# Tuning a minibinder against superoxide dismutase

Target, superoxide dismutase: MTGPTPAAAELVQRAAGVIAAKHRGDLAGAEELLAAFPSEQARTLGFYLLAELALGLVRAGSGQSMDEVVRELSLLVATSAGQPPPGGS

Starting binder: SAIEEVVKYLAKMSPEEREQLMKALEKLLRENGDELSELQKAFIIAMLSILYAFPGEELKKFLQQ

Every structure and every effect on binding described here is a computational prediction, not a measurement.

## Around the central helix

Trial 1. What does F62->M do in the binder's helix 4?

Prediction: It scores below the starting design, which remains the current lead. F62 rests against target Y48, while methionine also reaches T44 and L45. Pairing two aromatic rings may be worth more than that wider reach.

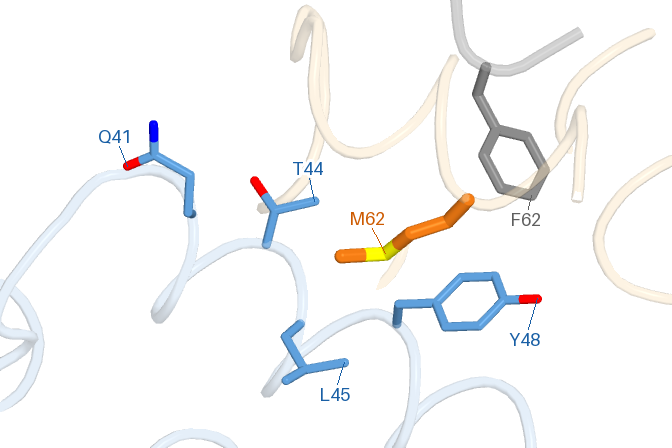
F62->M near target T44, L45 and Y48, with the old binder overlaid on the new pose (old side chain gray, new orange, target residues blue). These views use one predicted model apiece and draw its polar contacts as dashes; a bond that most other predictions lack is treated as absent in the text.

Trial 2. How does L28->A fare in helix 2?

Prediction: It is tolerated, with no clear gain, and is not kept. L28 has no consistent partner. Alanine meets target L76, and binder L25 picks up target V77, but these additions make little apparent difference.

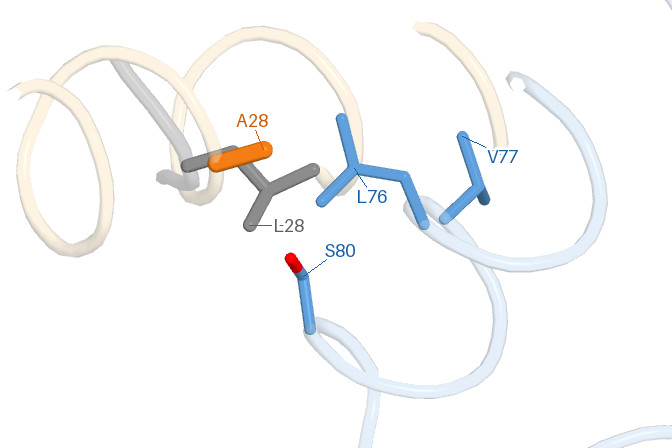
L28->A beside target L76, V77 and S80.

Trial 3. What follows from F54->E, in the loop after helix 3?

Prediction: The mutation is expected to be severely damaging. F54 lies against target Y48, whereas the glutamate variant cannot be placed reliably on the target. Exchanging a ring for a charge probably removes important nonpolar cover from that tyrosine.

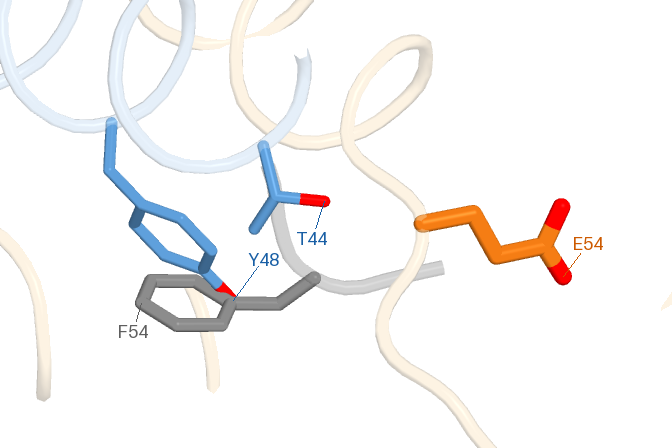
F54->E with target T44 and Y48.

Trial 4. What about A46->V + S49->T, both in helix 3?

Prediction: The pair scores far below the current lead. Binder A46 touches target L55, and binder S49 sits among target F47, L50 and A51. With both enlarged, no dependable binding arrangement emerges. Branched side chains may crowd these sites, though either mutation could be responsible.

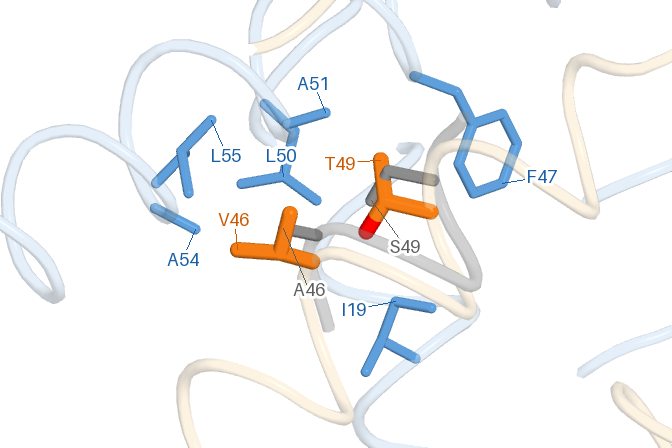
A46->V + S49->T among target F47, L50, A51 and L55.

Trial 5. How does the binder respond to I3->A + M47->F, in helices 1 and 3?

Prediction: The modelled interface improves, and this becomes the current lead. A3 gives up target A51 but retains Y48 and E52, and binder S1 now hydrogen-bonds to both. Binder F47 keeps methionine's contact with target L73, while binder L28 gains target L76. A smaller residue 3 may let the N-terminus settle, and a ring may suit the nonpolar L73, but the two effects cannot be separated.

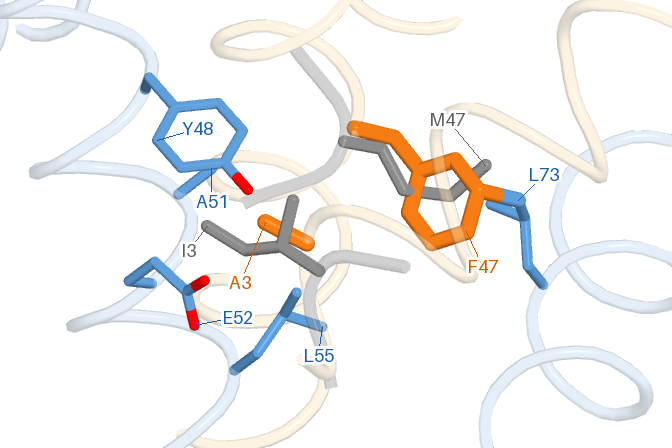
I3->A + M47->F with target Y48, A51, E52 and L73.

## The surface around target A51 and E52

Trial 6. What happens with I50->F in helix 3?

Prediction: It is expected to destabilize the complex greatly. Phenylalanine keeps isoleucine's contacts with target Y48 and A51 and adds L55. However, binder S1 loses both hydrogen bonds, and binder A3 leaves target E52. The bulkier ring plausibly displaces the N-terminus.

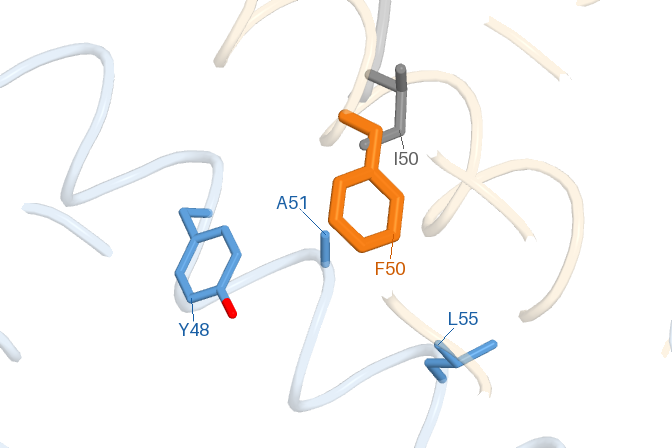
I50->F facing target Y48, A51 and L55.

Trial 7. What is the effect of S49->H, one residue earlier?

Prediction: This variant scores far below the current lead. Serine fits against target F47, L50 and A51, but histidine leaves the binder's placement uncertain. As the only mutation, it shows that position 49 is sensitive, probably because space is tight.

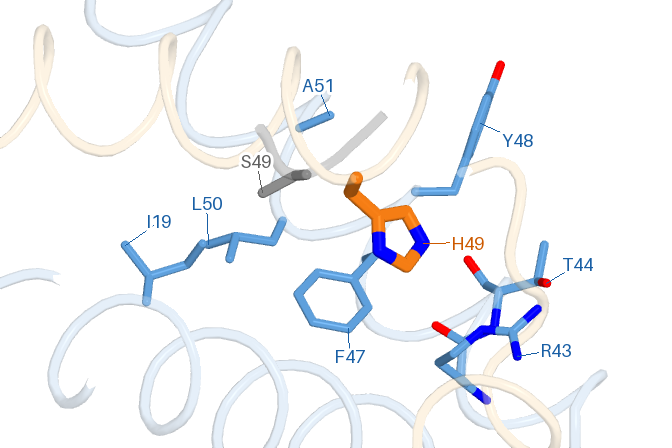
S49->H overlaid on the earlier design's pose, near target F47, L50 and A51.

Trial 8. Where does A3->K, in helix 1, leave the design?

Prediction: It is predicted to bind much more weakly. Lysine touches target Y48 and E52, as alanine does, and adds a salt bridge to E52. Yet binder S1 loses its hydrogen bonds to both, suggesting that the charge pair displaces something more valuable.

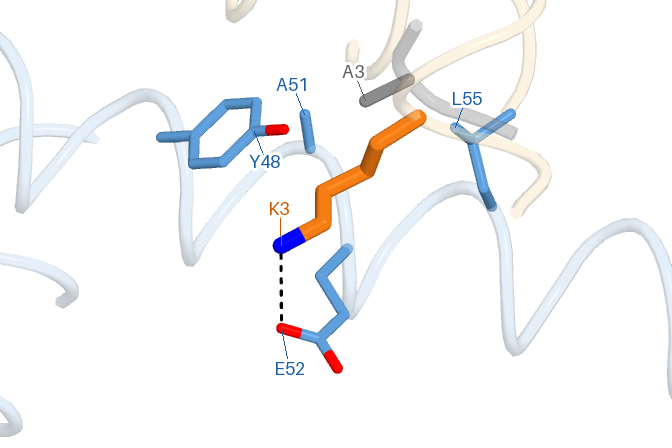
A3->K beside target Y48 and E52.

## The nonpolar patch near target L73 and the face of helix 3

Trial 9. What comes of F43->L in helix 3?

Prediction: The mutation is advantageous in the model and joins the current lead. Leucine keeps the ring's contacts with target V69, E72 and L73 but not V58, and binder F47 now reaches target V69. Less bulk at position 43 may let its neighbor fit better.

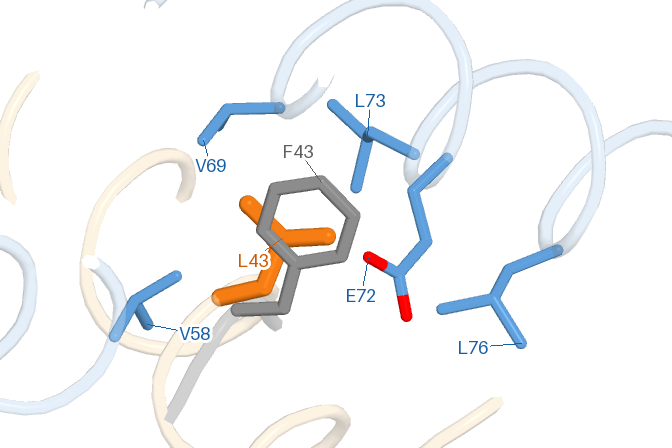
F43->L among target V58, V69, E72 and L73.

Trial 10. How does L25->F + S49->T, in helices 2 and 3, compare?

Prediction: It scores far below the current lead. Beforehand, binder L25 touches target L73, and binder S49 meets target F47, L50 and A51. Afterward, there is no trustworthy model of the complex. Threonine is a suspect because it also appears in trial 4, but it is never tested alone.

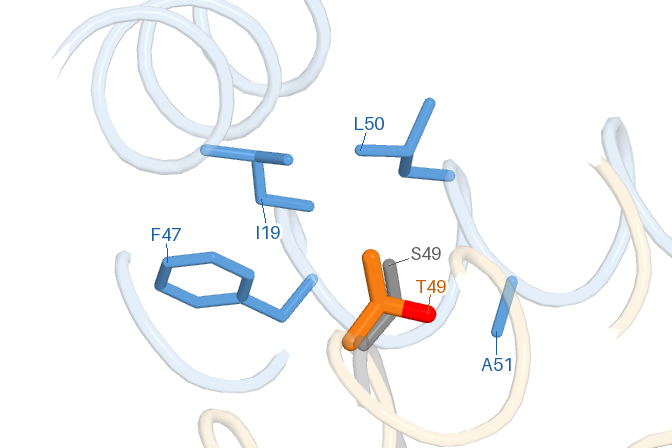
S49->T near target I19, F47, L50 and A51.

Trial 11. What do two tyrosines in helix 3, L39->Y + S49->Y, bring?

Prediction: Together they are expected to be highly damaging. In the current lead, L39 lies against target G61 and S49 occupies its usual niche, while the variant finds no convincing position. Crowding at 49 would match the histidine result, although Y39 may contribute.

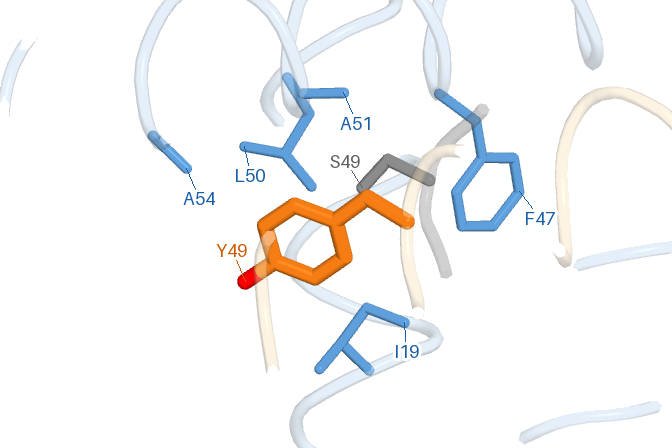
S49->Y with target F47, L50, A51 and A54.

## The N-terminus, helix 2 and both ends of helix 3

Trial 12. What changes with A2->R + N32->K, in helices 1 and 2?

Prediction: The pair is predicted to stabilize the complex, and both mutations are carried forward. Arginine keeps alanine's contact with target L55 and adds R59, although this brings two positive charges close. Binder N32 grazes target S80, whereas K32 has no regular partner. These contacts do not clearly explain the gain.

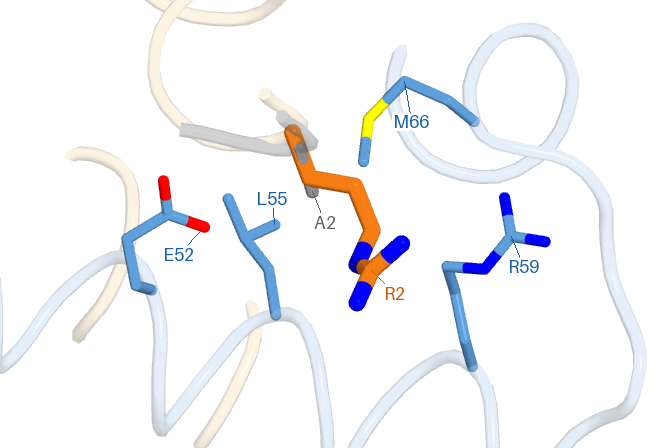
A2->R near target L55, R59 and M66.

Trial 13. How does L25->A + A53->I, in helices 2 and 3, turn out?

Prediction: The modelled interface deteriorates sharply. Binder A53 touches target T44 and F47 and makes a backbone hydrogen bond to T44. Isoleucine adds target R43 and Y48 but loses that bond, and binder F54 comes away from target T44 and Y48. Extra bulk may lift the helix end. A25 also loses leucine's faint contacts with target L73 and V77, so the cause may be shared.

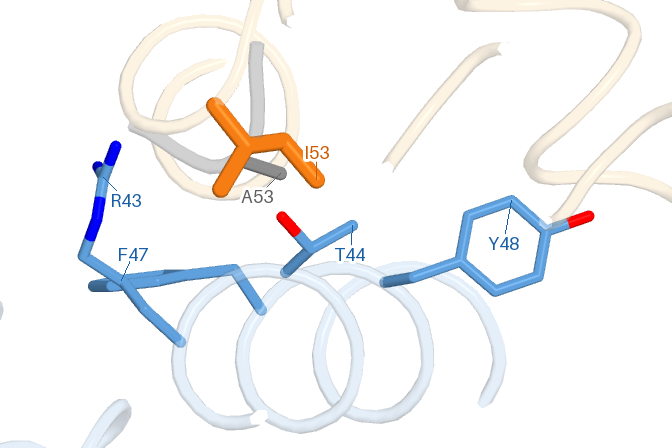
A53->I against target R43, T44, F47 and Y48.

Trial 14. What if two binder arginines become serines, R2->S + R30->S?

Prediction: The variant scores about level with the current lead, so the arginines stay. S2 retains target L55 but drops R59, and the backbone of binder A3 gains a hydrogen bond to target E52. R30 rests on target G25, while S30 only brushes K22, H23 and G25. Neither arginine appears essential, though opposing effects could cancel.

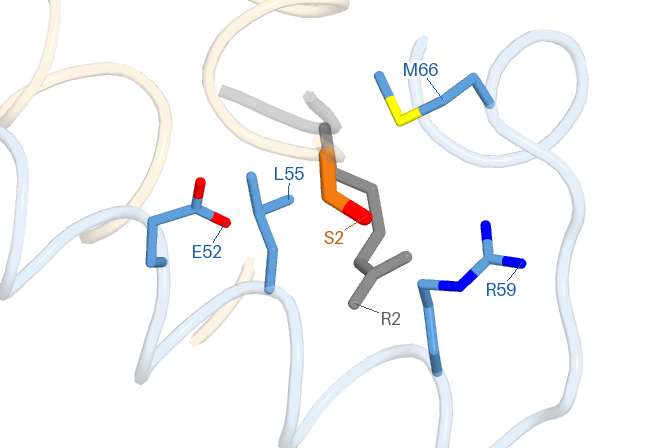
R2->S near target E52, L55 and R59.

Trial 15. What does a swap of isomers, L43->I, do in helix 3?

Prediction: The variant is predicted to bind more tightly and becomes the current lead. Leucine at this stage touches target V69 and L73, and isoleucine adds V58 and E52's fellow acidic residue E72. Binder R2 also gains a hydrogen bond to the backbone of target Q64. Since the isomers match in size, and phenylalanine reaches the same partners in trial 9, shape probably makes the difference.

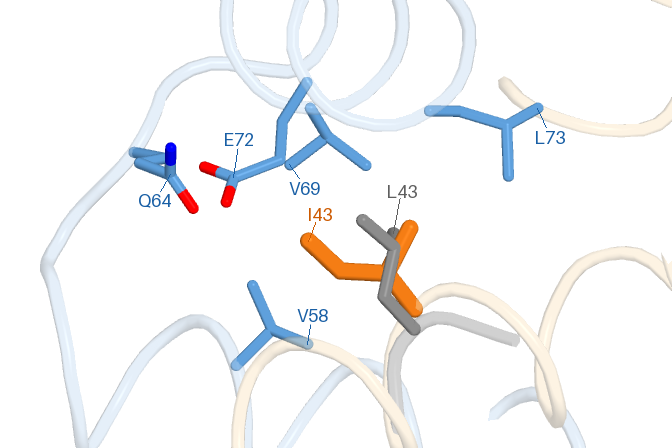
L43->I with target V58, Q64, V69, E72 and L73.

## The edges of the interface

Trial 16. How does P55->W affect the loop after helix 3?

Prediction: It scores below the current lead. Proline leans on target R43, whereas tryptophan finds no lasting contact. Binder F62 loses target Y48, and binder E57 approaches the similarly charged target E40. Proline's rigidity may help orient the loop and the following helix.

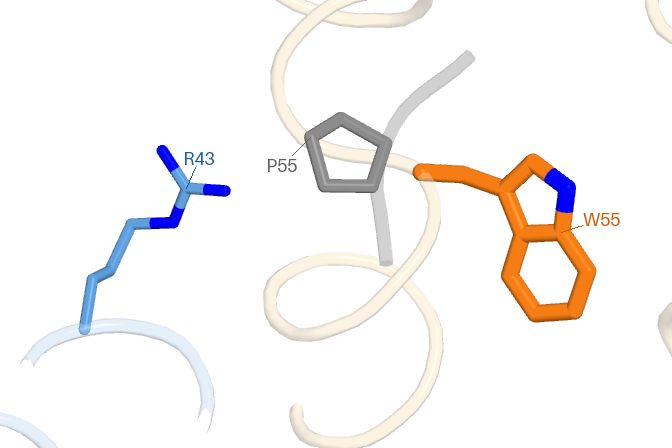
P55->W beside target R43.

Trial 17. What results from E5->L in helix 1?

Prediction: The mutation is tolerated, with essentially no change, and is not adopted. Both side chains touch target M66, but binder V6 loses its contact with that methionine. Any benefit from a more hydrophobic residue may be offset next door.

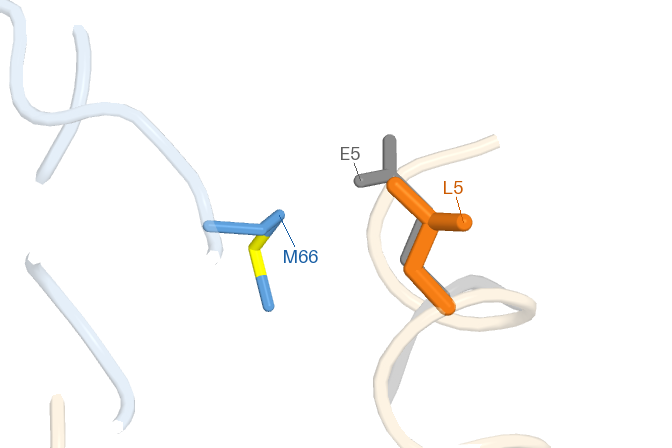
E5->L next to target M66.

Trial 18. Where does R30->N + A53->S, in helices 2 and 3, land?

Prediction: It is expected to destabilize the complex severely. N30 trades arginine's contact with target G25 for a hydrogen bond to the backbone of target H23. S53 loses alanine's backbone bond to target T44 and only skims T44, F47 and Y48. Binder Y52 loses its backbone bond to target R43, and binder F54 again leaves target T44 and Y48. The resemblance to trial 13 points to position 53, without isolating it.

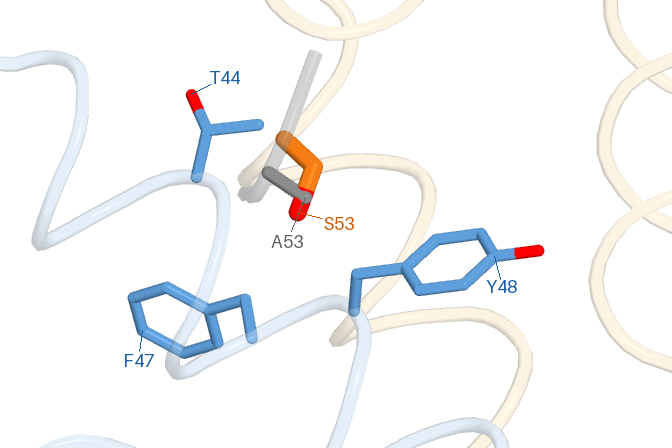
A53->S near target T44, F47 and Y48.

## The whole interface

The best design comes from trial 15. It scores far above the start, has a confidently predicted interface, and carries A2->R + I3->A + N32->K + F43->I + M47->F.

Final binder: SRAEEVVKYLAKMSPEEREQLMKALEKLLREKGDELSELQKAIIIAFLSILYAFPGEELKKFLQQ

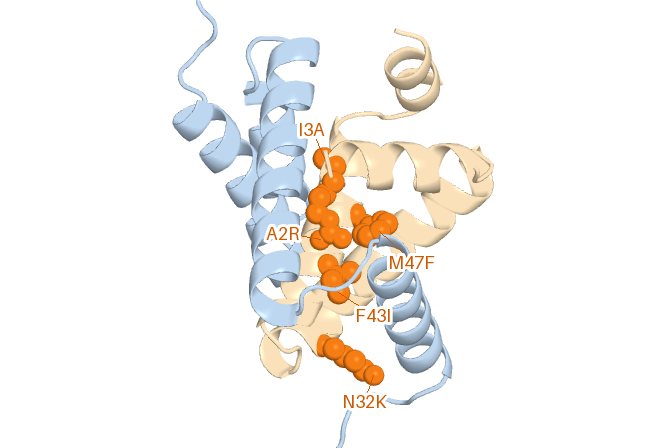
The final complex, with the target pale blue, the binder pale orange and side chains that differ from the start as orange spheres.

The predictions favor a largely nonpolar helix 3 with carefully sized side chains. Against target V58, V69 and L73, binder position 43 does best with isoleucine, followed by leucine and then phenylalanine. Binder F47 fits alongside, though its benefit is seen only together with A3. Along the target helix from T44 to L55, the favored binder residues are small at A46, S49 and A53, with isoleucine preferred over phenylalanine at 50. The case for staying small is most direct at 49, and at 53 even serine is suspect.

Around target Y48, the predictions favor aromatic rings at binder positions 54 and 62, with proline at 55. They also favor a small residue at position 3, which appears to leave binder S1 free to hydrogen-bond to target Y48 and E52. Binder positions 2, 5, 28 and 30 look more forgiving.

The changes to avoid are extra bulk at the small positions, a negative charge at 54, and any new contact, even a salt bridge, that costs the hydrogen bonds at the binder's N-terminus or the end of helix 3.